Biochemist: Which surface of thioredoxin does this nanobody cover? Here are the starting sequences.

Thioredoxin, the target: MSEIILTEDNFDNEVLQSDVPVLVDFWAPWCGPCRVQGPIIEELAKDMAGKPAKIGKLNVDEHNAISTKYDILSIPTLGIFKGGQMVEQFVGVQAKDKLQAALEKHA

Nanobody, the binder: EVQLVESGGGLVQAGGSLRLSCAASGSTLSKGTNRWYRQAPGKQRELVASITSSGRTYYVDSVKGRFTISRDNAENTLYLQMNSLKPEDTAVYYCWDLSASYLGQGYWGQGTQVTVSS

Predicted structure:
């Protein structure tokens, strides 16, 4: 499973209306720690293939309305969405196992 | 050290205009996302407008068509042009900058008061 490229146009369908929990990586290309987080998210997406979860990333420079709605004030920030709401938020670089456990918790 | 210094606030009659400035040091505003927020007495701080590194802008509905966010990259300064001001625009206005460093940490200014009298 590849992570989903999230935009203002698809966020509602892919994240808010999802039947399974969705991890969203809020990031930007200029963000050093985001470059550390990215490979971790790629590996998590592979590990979660076929499981009831979705992995996506949202560029806060391009899709500012979404990052603003959820008051993202620093990056990277990892949000777990379920039932149309952000149910967990992690600020800063996060380990794969922690994010996986958080997704499974909300499955 | 990142510093954001807002100026240009004041008292203005309804229907009037003000231009807010946010001078940045220790960061390069054009490298990331910059925003204006406001906080009215007894209310939570709320977004007003944002501008990205590429110059793409976003406005909340209550100010759309009246306020314009802009950035002067040579002066490293963020602006908010506020036209057709209403008493409900009364608030402390804050500059916010996510472009301060590659570390991804957003920074706040100290705020400037805007008071719109009826």
């Amino acid at each position: 499973m590849s992570e989903i490229i999230l935009t203002e146009d698809n966020f509602d369908n892919e994240v808010l209306q999802s039947d399974v929990p969705v991890l969203v990586d809020f990031w930007a290309p200029w963000c050093g720690p985001c470059r550390v987080q990215g490979p971790i998210i790629e590996e998590l997406a592979k590990d979660m293939a076929g499981k009831p979860a979705k992995i996506g990333k949202l560029n806060v420079d391009e899709h500012n309305a979404i990052s603003t709605k959820y008051d993202i004030l620093s990056i990277p920030t990892l949000g777990i969405f379920k039932g149309g709401q952000m149910v967990e938020q992690f600020v800063g670089v996060q380990a794969k196992d922690k994010l996986q456990a958080a997704l499974e918790k909300h499955a | 050290e990142v510093q954001l210094v807002e100026s240009g606030g004041g008292l203005v009659q309804a229907g009037g205009s003000l231009r807010l400035s946010c001078a940045a040091s220790g960061s390069t505003l054009s490298k990331g996302t910059n925003r204006w927020y406001r906080q009215a007495p007894g209310k939570q701080r709320e977004l007003v407008a944002s501008i990205t590194s590429s110059g793409r802008t976003y406005y909340v509905d209550s100010v759309k068509g009246r306020f314009t966010i802009s950035r002067d990259n040579a002066e490293n300064t963020l602006y908010l042009q506020m036209n057709s001001l209403k008493p409900e625009d009364t608030a402390v206005y804050y500059c916010w900058d996510l472009s301060a460093s590659y570390l991804g940490q957003g920074y706040w200014g100290q705020g400037t008061q805007v008071t719109v009298s009826s």

Structural biologist: It covers a patch of loops and helices beside the redox-active site. The binder's CDR3 loop lies along target Trp30, Gly32, Leu73 and Ile75, while CDR1 and CDR2 face a more polar region including target Glu8, Asp61 and Asn64. Numbering runs sequentially along each chain, with no antibody scheme, and residues belong to the binder unless I call them the target's. All structures and binding outcomes here come from computed models of the interface, not from measurements.

Biochemist: The first mutant is Thr52→Ala, in CDR2. What happens?

Structural biologist: Computed binding goes up, and Ala52 is carried forward. Threonine rests against target Asp61, whereas alanine sits against target Asn64. Arg35 trades its hydrogen bond to target Ser67 for bonds to target Thr68 and the Ile72 backbone, plus a salt bridge with target Asp71. Thr33 and Arg56 lose hydrogen bonds to target Asp61 and the Glu62 backbone, respectively. The smaller side chain may let the binder settle differently.

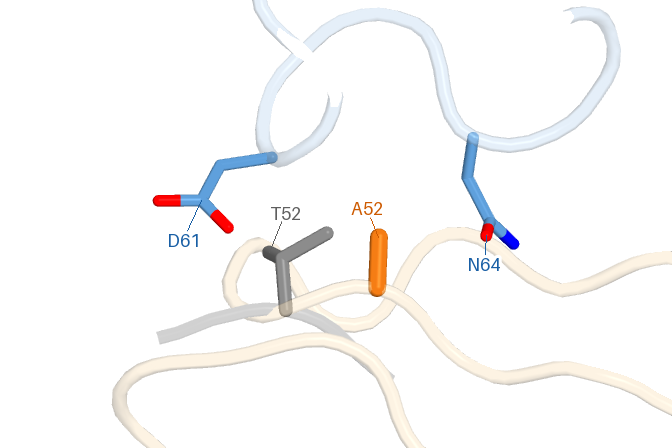
Thr52→Ala beside target Asp61 and Asn64, with the old side chain gray, the new one orange and target residues blue. Only one of the repeated predictions is pictured each time, with dashes for its possible hydrogen bonds; a bond that most other predictions lack is treated as absent in the text.

Biochemist: What about Lys31→Arg and Gly32→Gln in CDR1, with Tyr58→His in CDR2?

Structural biologist: Predicted affinity is about the same, so none is kept. Position 31 loses a backbone hydrogen bond to target Trp30, position 32 stays peripheral, and His58 only grazes target Thr68, where tyrosine packs. Tyr102 gains contact with target Pro33, so gains and losses may cancel.

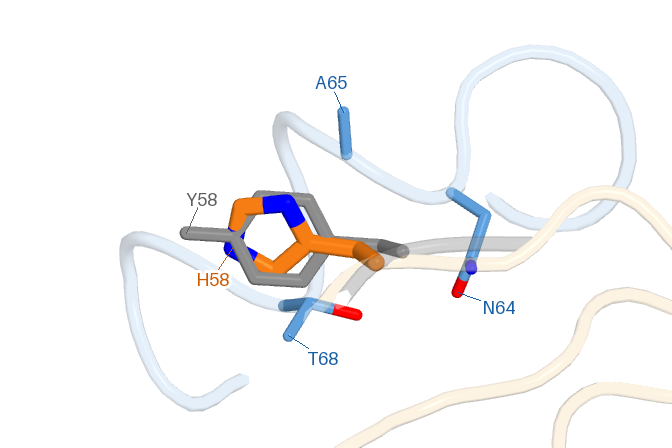
Tyr58→His near target Asn64, Ala65 and Thr68.

Biochemist: And Ser101→Asn, in CDR3?

Structural biologist: The calculation favors it, making this the best design so far. Serine brushes target Trp30, and asparagine brushes target Cys31 as well. Such light contact explains little, though Thr33 also gains a hydrogen bond to target Asn64, suggesting an indirect effect.

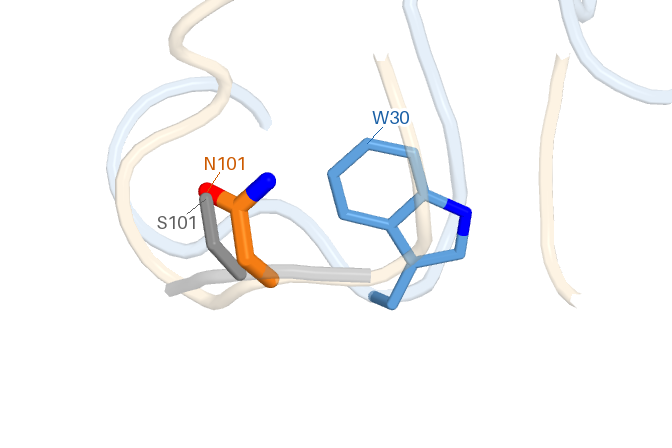
Ser101→Asn beside target Trp30.

Biochemist: How does Thr33→Ser fare in CDR1?

Structural biologist: Computed binding holds steady, and threonine stays. Serine keeps the hydroxyl and its hydrogen bond to target Asn64 but loses the packing against that residue, so threonine's methyl group seems dispensable.

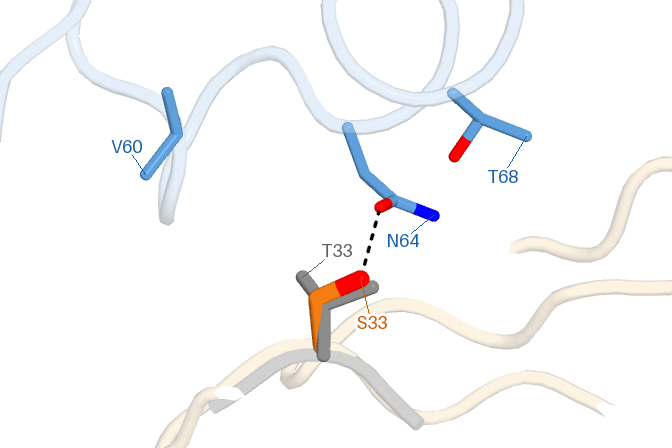
Thr33→Ser near target Val60, Asn64 and Thr68.

Biochemist: Back in CDR3, what does Gln105→Gly do?

Structural biologist: Predicted affinity is lower. Both residues merely skim target Leu73 and Ser74, but Thr33 loses its hydrogen bond to target Asn64, and Arg35 its bond to the target's Ser67 backbone. Another glycine between Gly104 and Gly106 may make the loop too flexible.

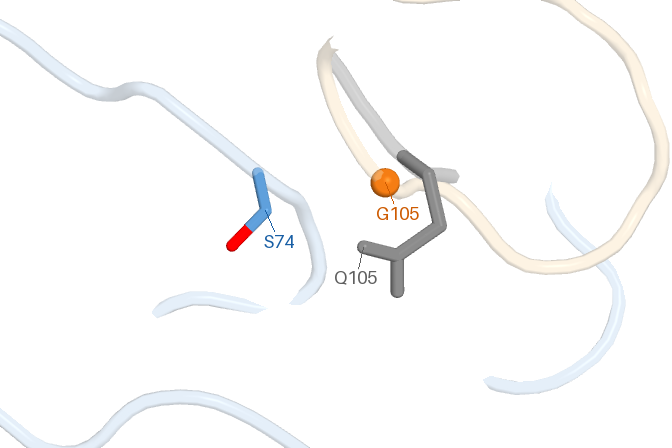
Gln105→Gly beside target Ser74.

Biochemist: And Trp96→Phe, at the base of that loop?

Structural biologist: The calculation disfavors it. Either ring lies against target Leu73, but with phenylalanine the same Thr33 and Arg35 hydrogen bonds disappear, along with Arg35's salt bridge to target Asp71. The larger indole may hold the surfaces in better register.

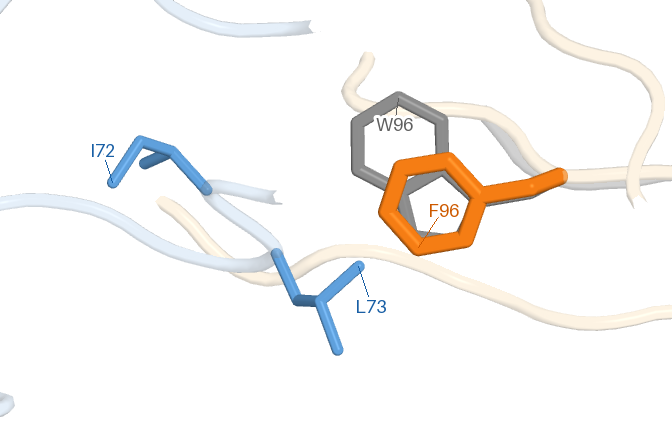
Trp96→Phe near target Ile72 and Leu73.

Biochemist: What comes of Ala52→Leu?

Structural biologist: Computed binding goes down. Leucine still meets target Asn64, but Thr33 loses its bond to that residue, and Arg35 its bonds to target Thr68 and the Ser67 backbone. Extra bulk probably pushes these polar partners apart.

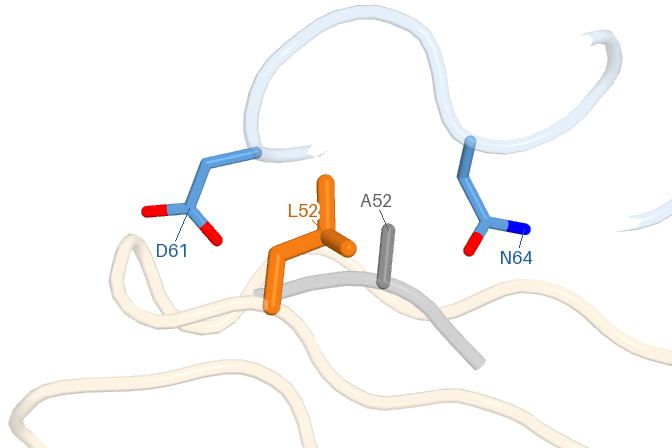
Ala52→Leu beside target Asp61 and Asn64.

Biochemist: How about Arg56→Lys, also in CDR2?

Structural biologist: The calculation sees no real difference, so arginine stays. Either positive side chain forms the salt bridge with target Glu8. Arg35 loses its bond to the target's Ser67 backbone, at no evident cost.

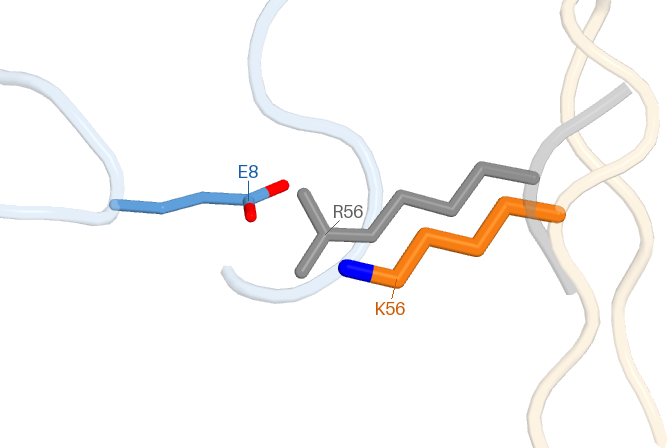
Arg56→Lys beside target Glu8.

Biochemist: And Ser99→Ala, in CDR3?

Structural biologist: Predicted affinity hardly moves, and the substitution is dropped. Both residues have only marginal contact with target Trp30, so the hydroxyl appears to add little. Arg35's salt bridge to target Asp71 disappears, suggesting that it is not essential.

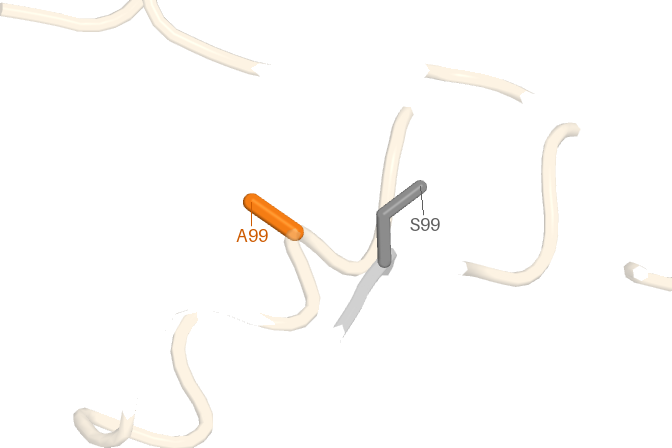
Ser99→Ala, with no target residue close enough to be drawn.

Biochemist: Further along CDR3, what happens with Gly106→Tyr?

Structural biologist: Computed binding goes down sharply. Glycine makes a backbone-to-backbone hydrogen bond with target Leu73, which tyrosine replaces with packing against target Leu73 and Ser74. New contacts form, including one from Ser53 to target Asp61, but Thr33 and Arg35 lose hydrogen bonds to target Asn64, Ser67 and Thr68. A side chain here seems to wedge the backbones apart.

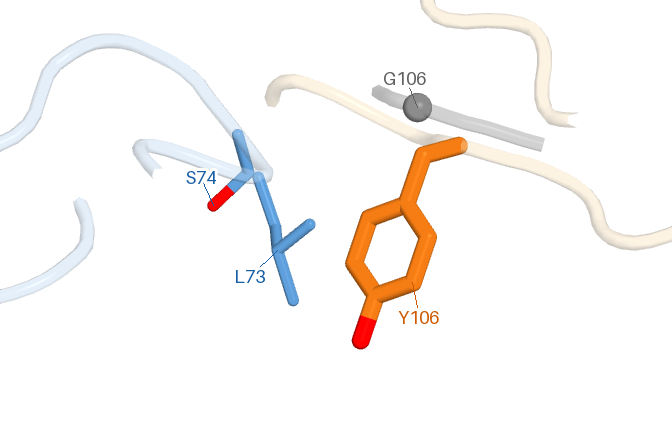
Gly106→Tyr beside target Leu73 and Ser74.

Biochemist: And the smaller substitution Gly106→Thr?

Structural biologist: It is strongly disfavored by the calculation too. The model cannot place this mutant reliably, so its contacts are unknown. Even a modest side chain may obstruct the backbone's approach to target Leu73.

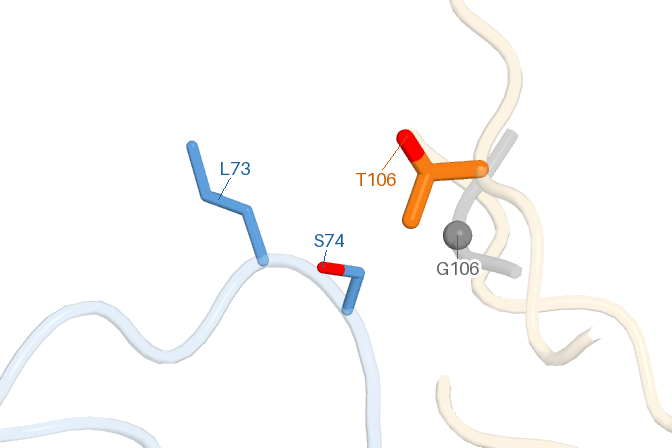
Gly106→Thr near target Leu73 and Ser74.

Biochemist: What does Tyr58→Glu do in CDR2?

Structural biologist: Predicted affinity is higher, and this becomes the best design so far. Tyrosine leans on target Thr68, whereas glutamate leans on target Ala65. No new salt bridge or hydrogen bond appears, so the contacts leave the gain unexplained.

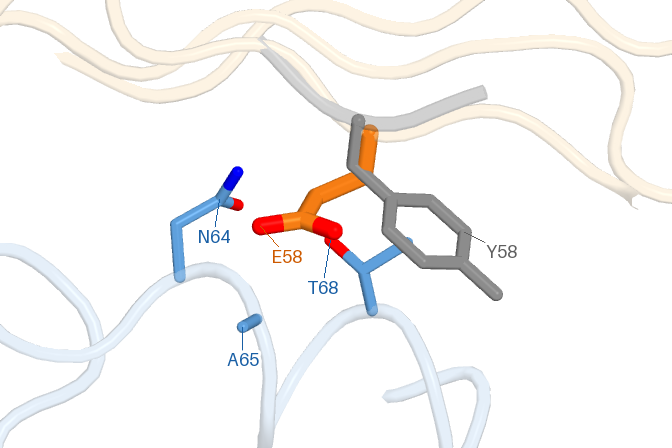
Tyr58→Glu near target Asn64, Ala65 and Thr68.

Biochemist: With that in place, how does Asn101→Trp fare?

Structural biologist: Computed binding goes down a long way. Despite its size, tryptophan only brushes target Trp30 and loses touch with target Cys31. Framework Arg45 gains a salt bridge to target Asp71, but Glu58 comes near the like-charged target Glu8, Thr33 loses its bond to target Asn64, and Arg35 stops packing against target Thr68. The bulky ring may shift the whole binder.

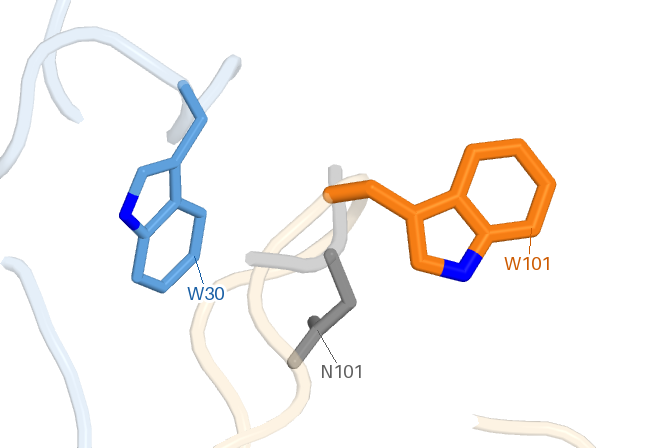
Asn101→Trp beside target Trp30.

Biochemist: And Ala52→Ser?

Structural biologist: The calculation rates it about equal, so alanine stays. Serine nestles against target Asn64 in the same way. Since threonine and leucine each fare worse than alanine, small size seems to matter more than polarity.

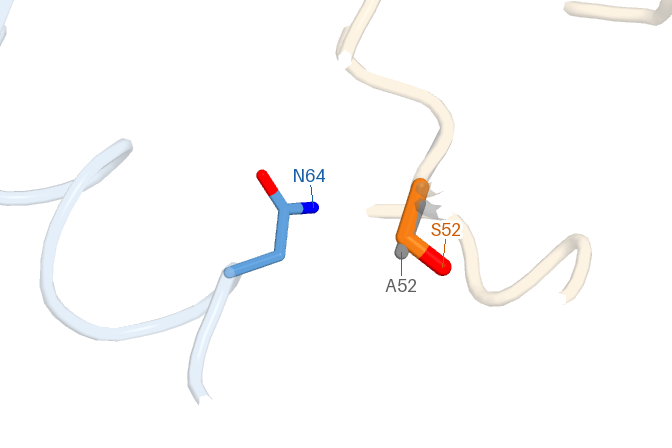
Ala52→Ser beside target Asn64.

Biochemist: What about Ser50→Arg in CDR2, with Asn101→Lys and Gly104→Ser in CDR3?

Structural biologist: Predicted affinity is far lower, and no dependable binding arrangement emerges. In the best design so far, Ser50 hydrogen-bonds to target Asn64 and Thr68, Asn101 grazes target Trp30 and Cys31, and Gly104 pairs backbones with target Ile75. Crowding at 50 or 104 is plausible, but no single substitution can be blamed.

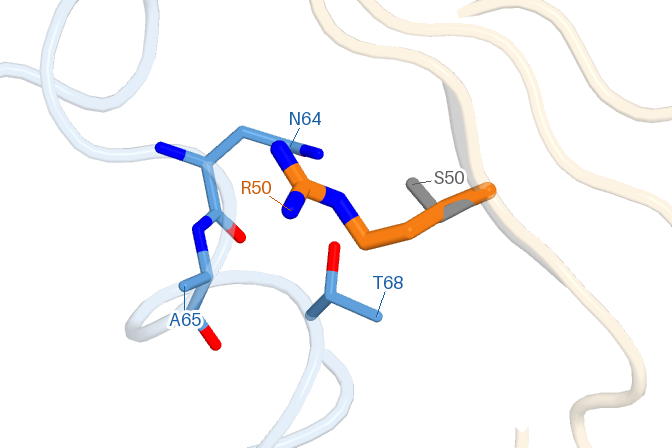
Ser50→Arg near target Asn64, Ala65 and Thr68, with the mutant laid onto the earlier design's pose.

Biochemist: How do Ala52→Thr, Glu58→Asn and Leu103→Trp fare together?

Structural biologist: The calculation heavily disfavors them. Thr52 still meets target Asn64, Asn58 has no lasting contact to replace glutamate's with target Ala65, and Trp103, like leucine, only skims target Pro33 and Ile75. Ser50 loses its hydrogen bond and packing with target Thr68. Threonine's earlier showing at 52 makes it a suspect, but its share is uncertain.

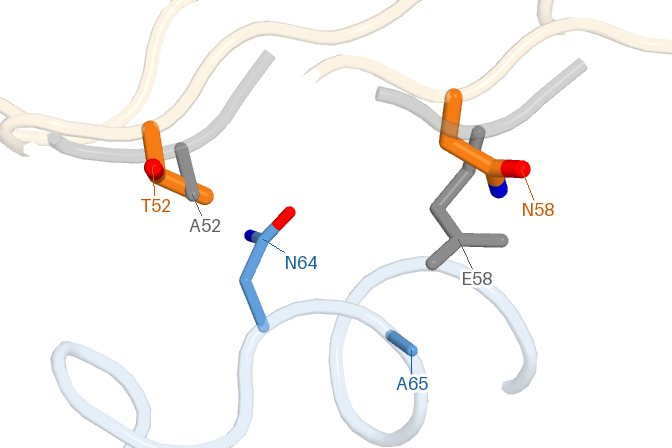
Ala52→Thr and Glu58→Asn near target Asn64 and Ala65.

Biochemist: And Tyr102→Trp, in CDR3?

Structural biologist: Computed binding is essentially unchanged, so tyrosine stays. Both residues lie against target Gly32 and make a backbone-to-backbone hydrogen bond with it. Either flat ring apparently suits a spot where the target has no side chain.

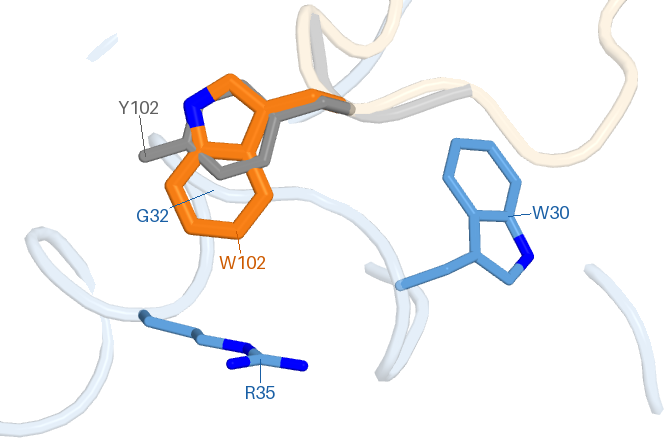
Tyr102→Trp near target Trp30, Gly32 and Arg35.

Biochemist: What happens with Gly106→Gln?

Structural biologist: Predicted affinity is much lower. Packing against target Leu73 again replaces the backbone hydrogen bond. Leu98 gains contact with target Ser74, but Thr33, Arg35 and Tyr102 lose interactions with target Asn64, Thr68 and Gly32, respectively. With aromatic, branched and flexible replacements all disfavored, there seems to be room only for glycine.

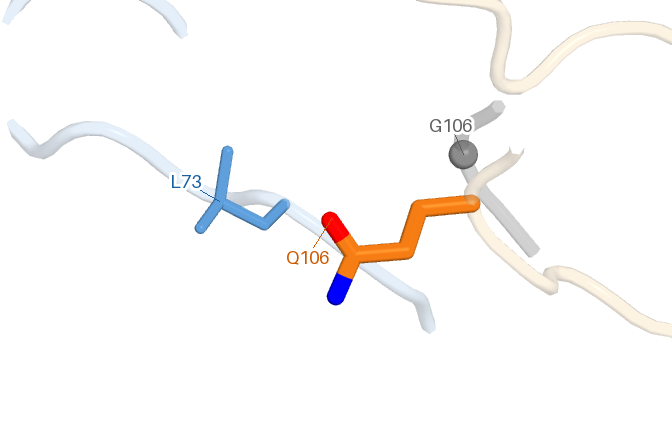
Gly106→Gln beside target Leu73.

Biochemist: And Arg56→Lys combined with Leu103→Trp and Gln105→Leu?

Structural biologist: Computed binding goes up, and all three are kept. Lys56 preserves the salt bridge to target Glu8. Trp103 now packs against target Pro33, which leucine only grazes, while Leu105 brushes target Ser74 and no longer Leu73. An aromatic ring against proline is a plausible gain, and Lys56 alone was neutral earlier. Still, Trp103 also appears in a strongly disfavored mutant, and neither CDR3 substitution is isolated.

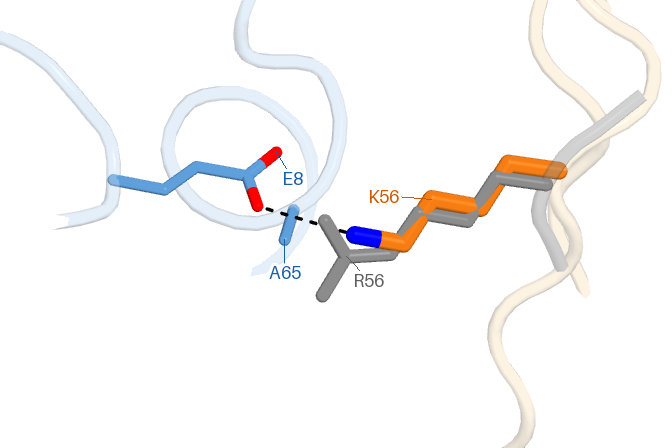
Arg56→Lys near target Glu8 and Ala65.

Biochemist: Which design is best overall?

Structural biologist: That last mutant, carrying Thr52→Ala, Arg56→Lys, Tyr58→Glu, Ser101→Asn, Leu103→Trp and Gln105→Leu. Its predicted affinity is far higher than the starting design's, and its interface is modelled with confidence.

Final nanobody: EVQLVESGGGLVQAGGSLRLSCAASGSTLSKGTNRWYRQAPGKQRELVASIASSGKTEYVDSVKGRFTISRDNAENTLYLQMNSLKPEDTAVYYCWDLSANYWGLGYWGQGTQVTVSS

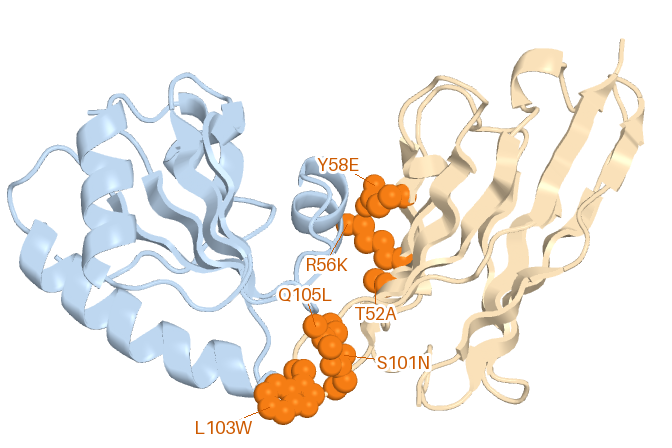
The whole final complex, with the target pale blue, the binder pale orange and side chains that differ from the start as orange spheres.

Biochemist: So what does this target want from a binder?

Structural biologist: The predictions favor close backbone pairing along CDR3, with Gly106 against target Leu73, Gly104 against target Ile75, and an aromatic residue at 102 against target Gly32. Hydrophobic side chains surround it: Trp96 and framework Trp108 on target Leu73, Leu98 on target Trp30 and Ile75, and Trp103 on target Pro33.

On the polar side, the favored design has hydroxyls at 33 and 50 for target Asn64, Arg35 reaching target Ser67, Thr68 and Ile72, and framework Tyr37 bonding to target Asp71. The calculation prefers alanine or serine at 52, glutamate over tyrosine at 58 and asparagine over serine at 101, and accepts either arginine or lysine at 56 for target Glu8.

It argues against bulk at 52, tryptophan at 101, phenylalanine at 96, glycine at 105 and, most consistently, a side chain at 106.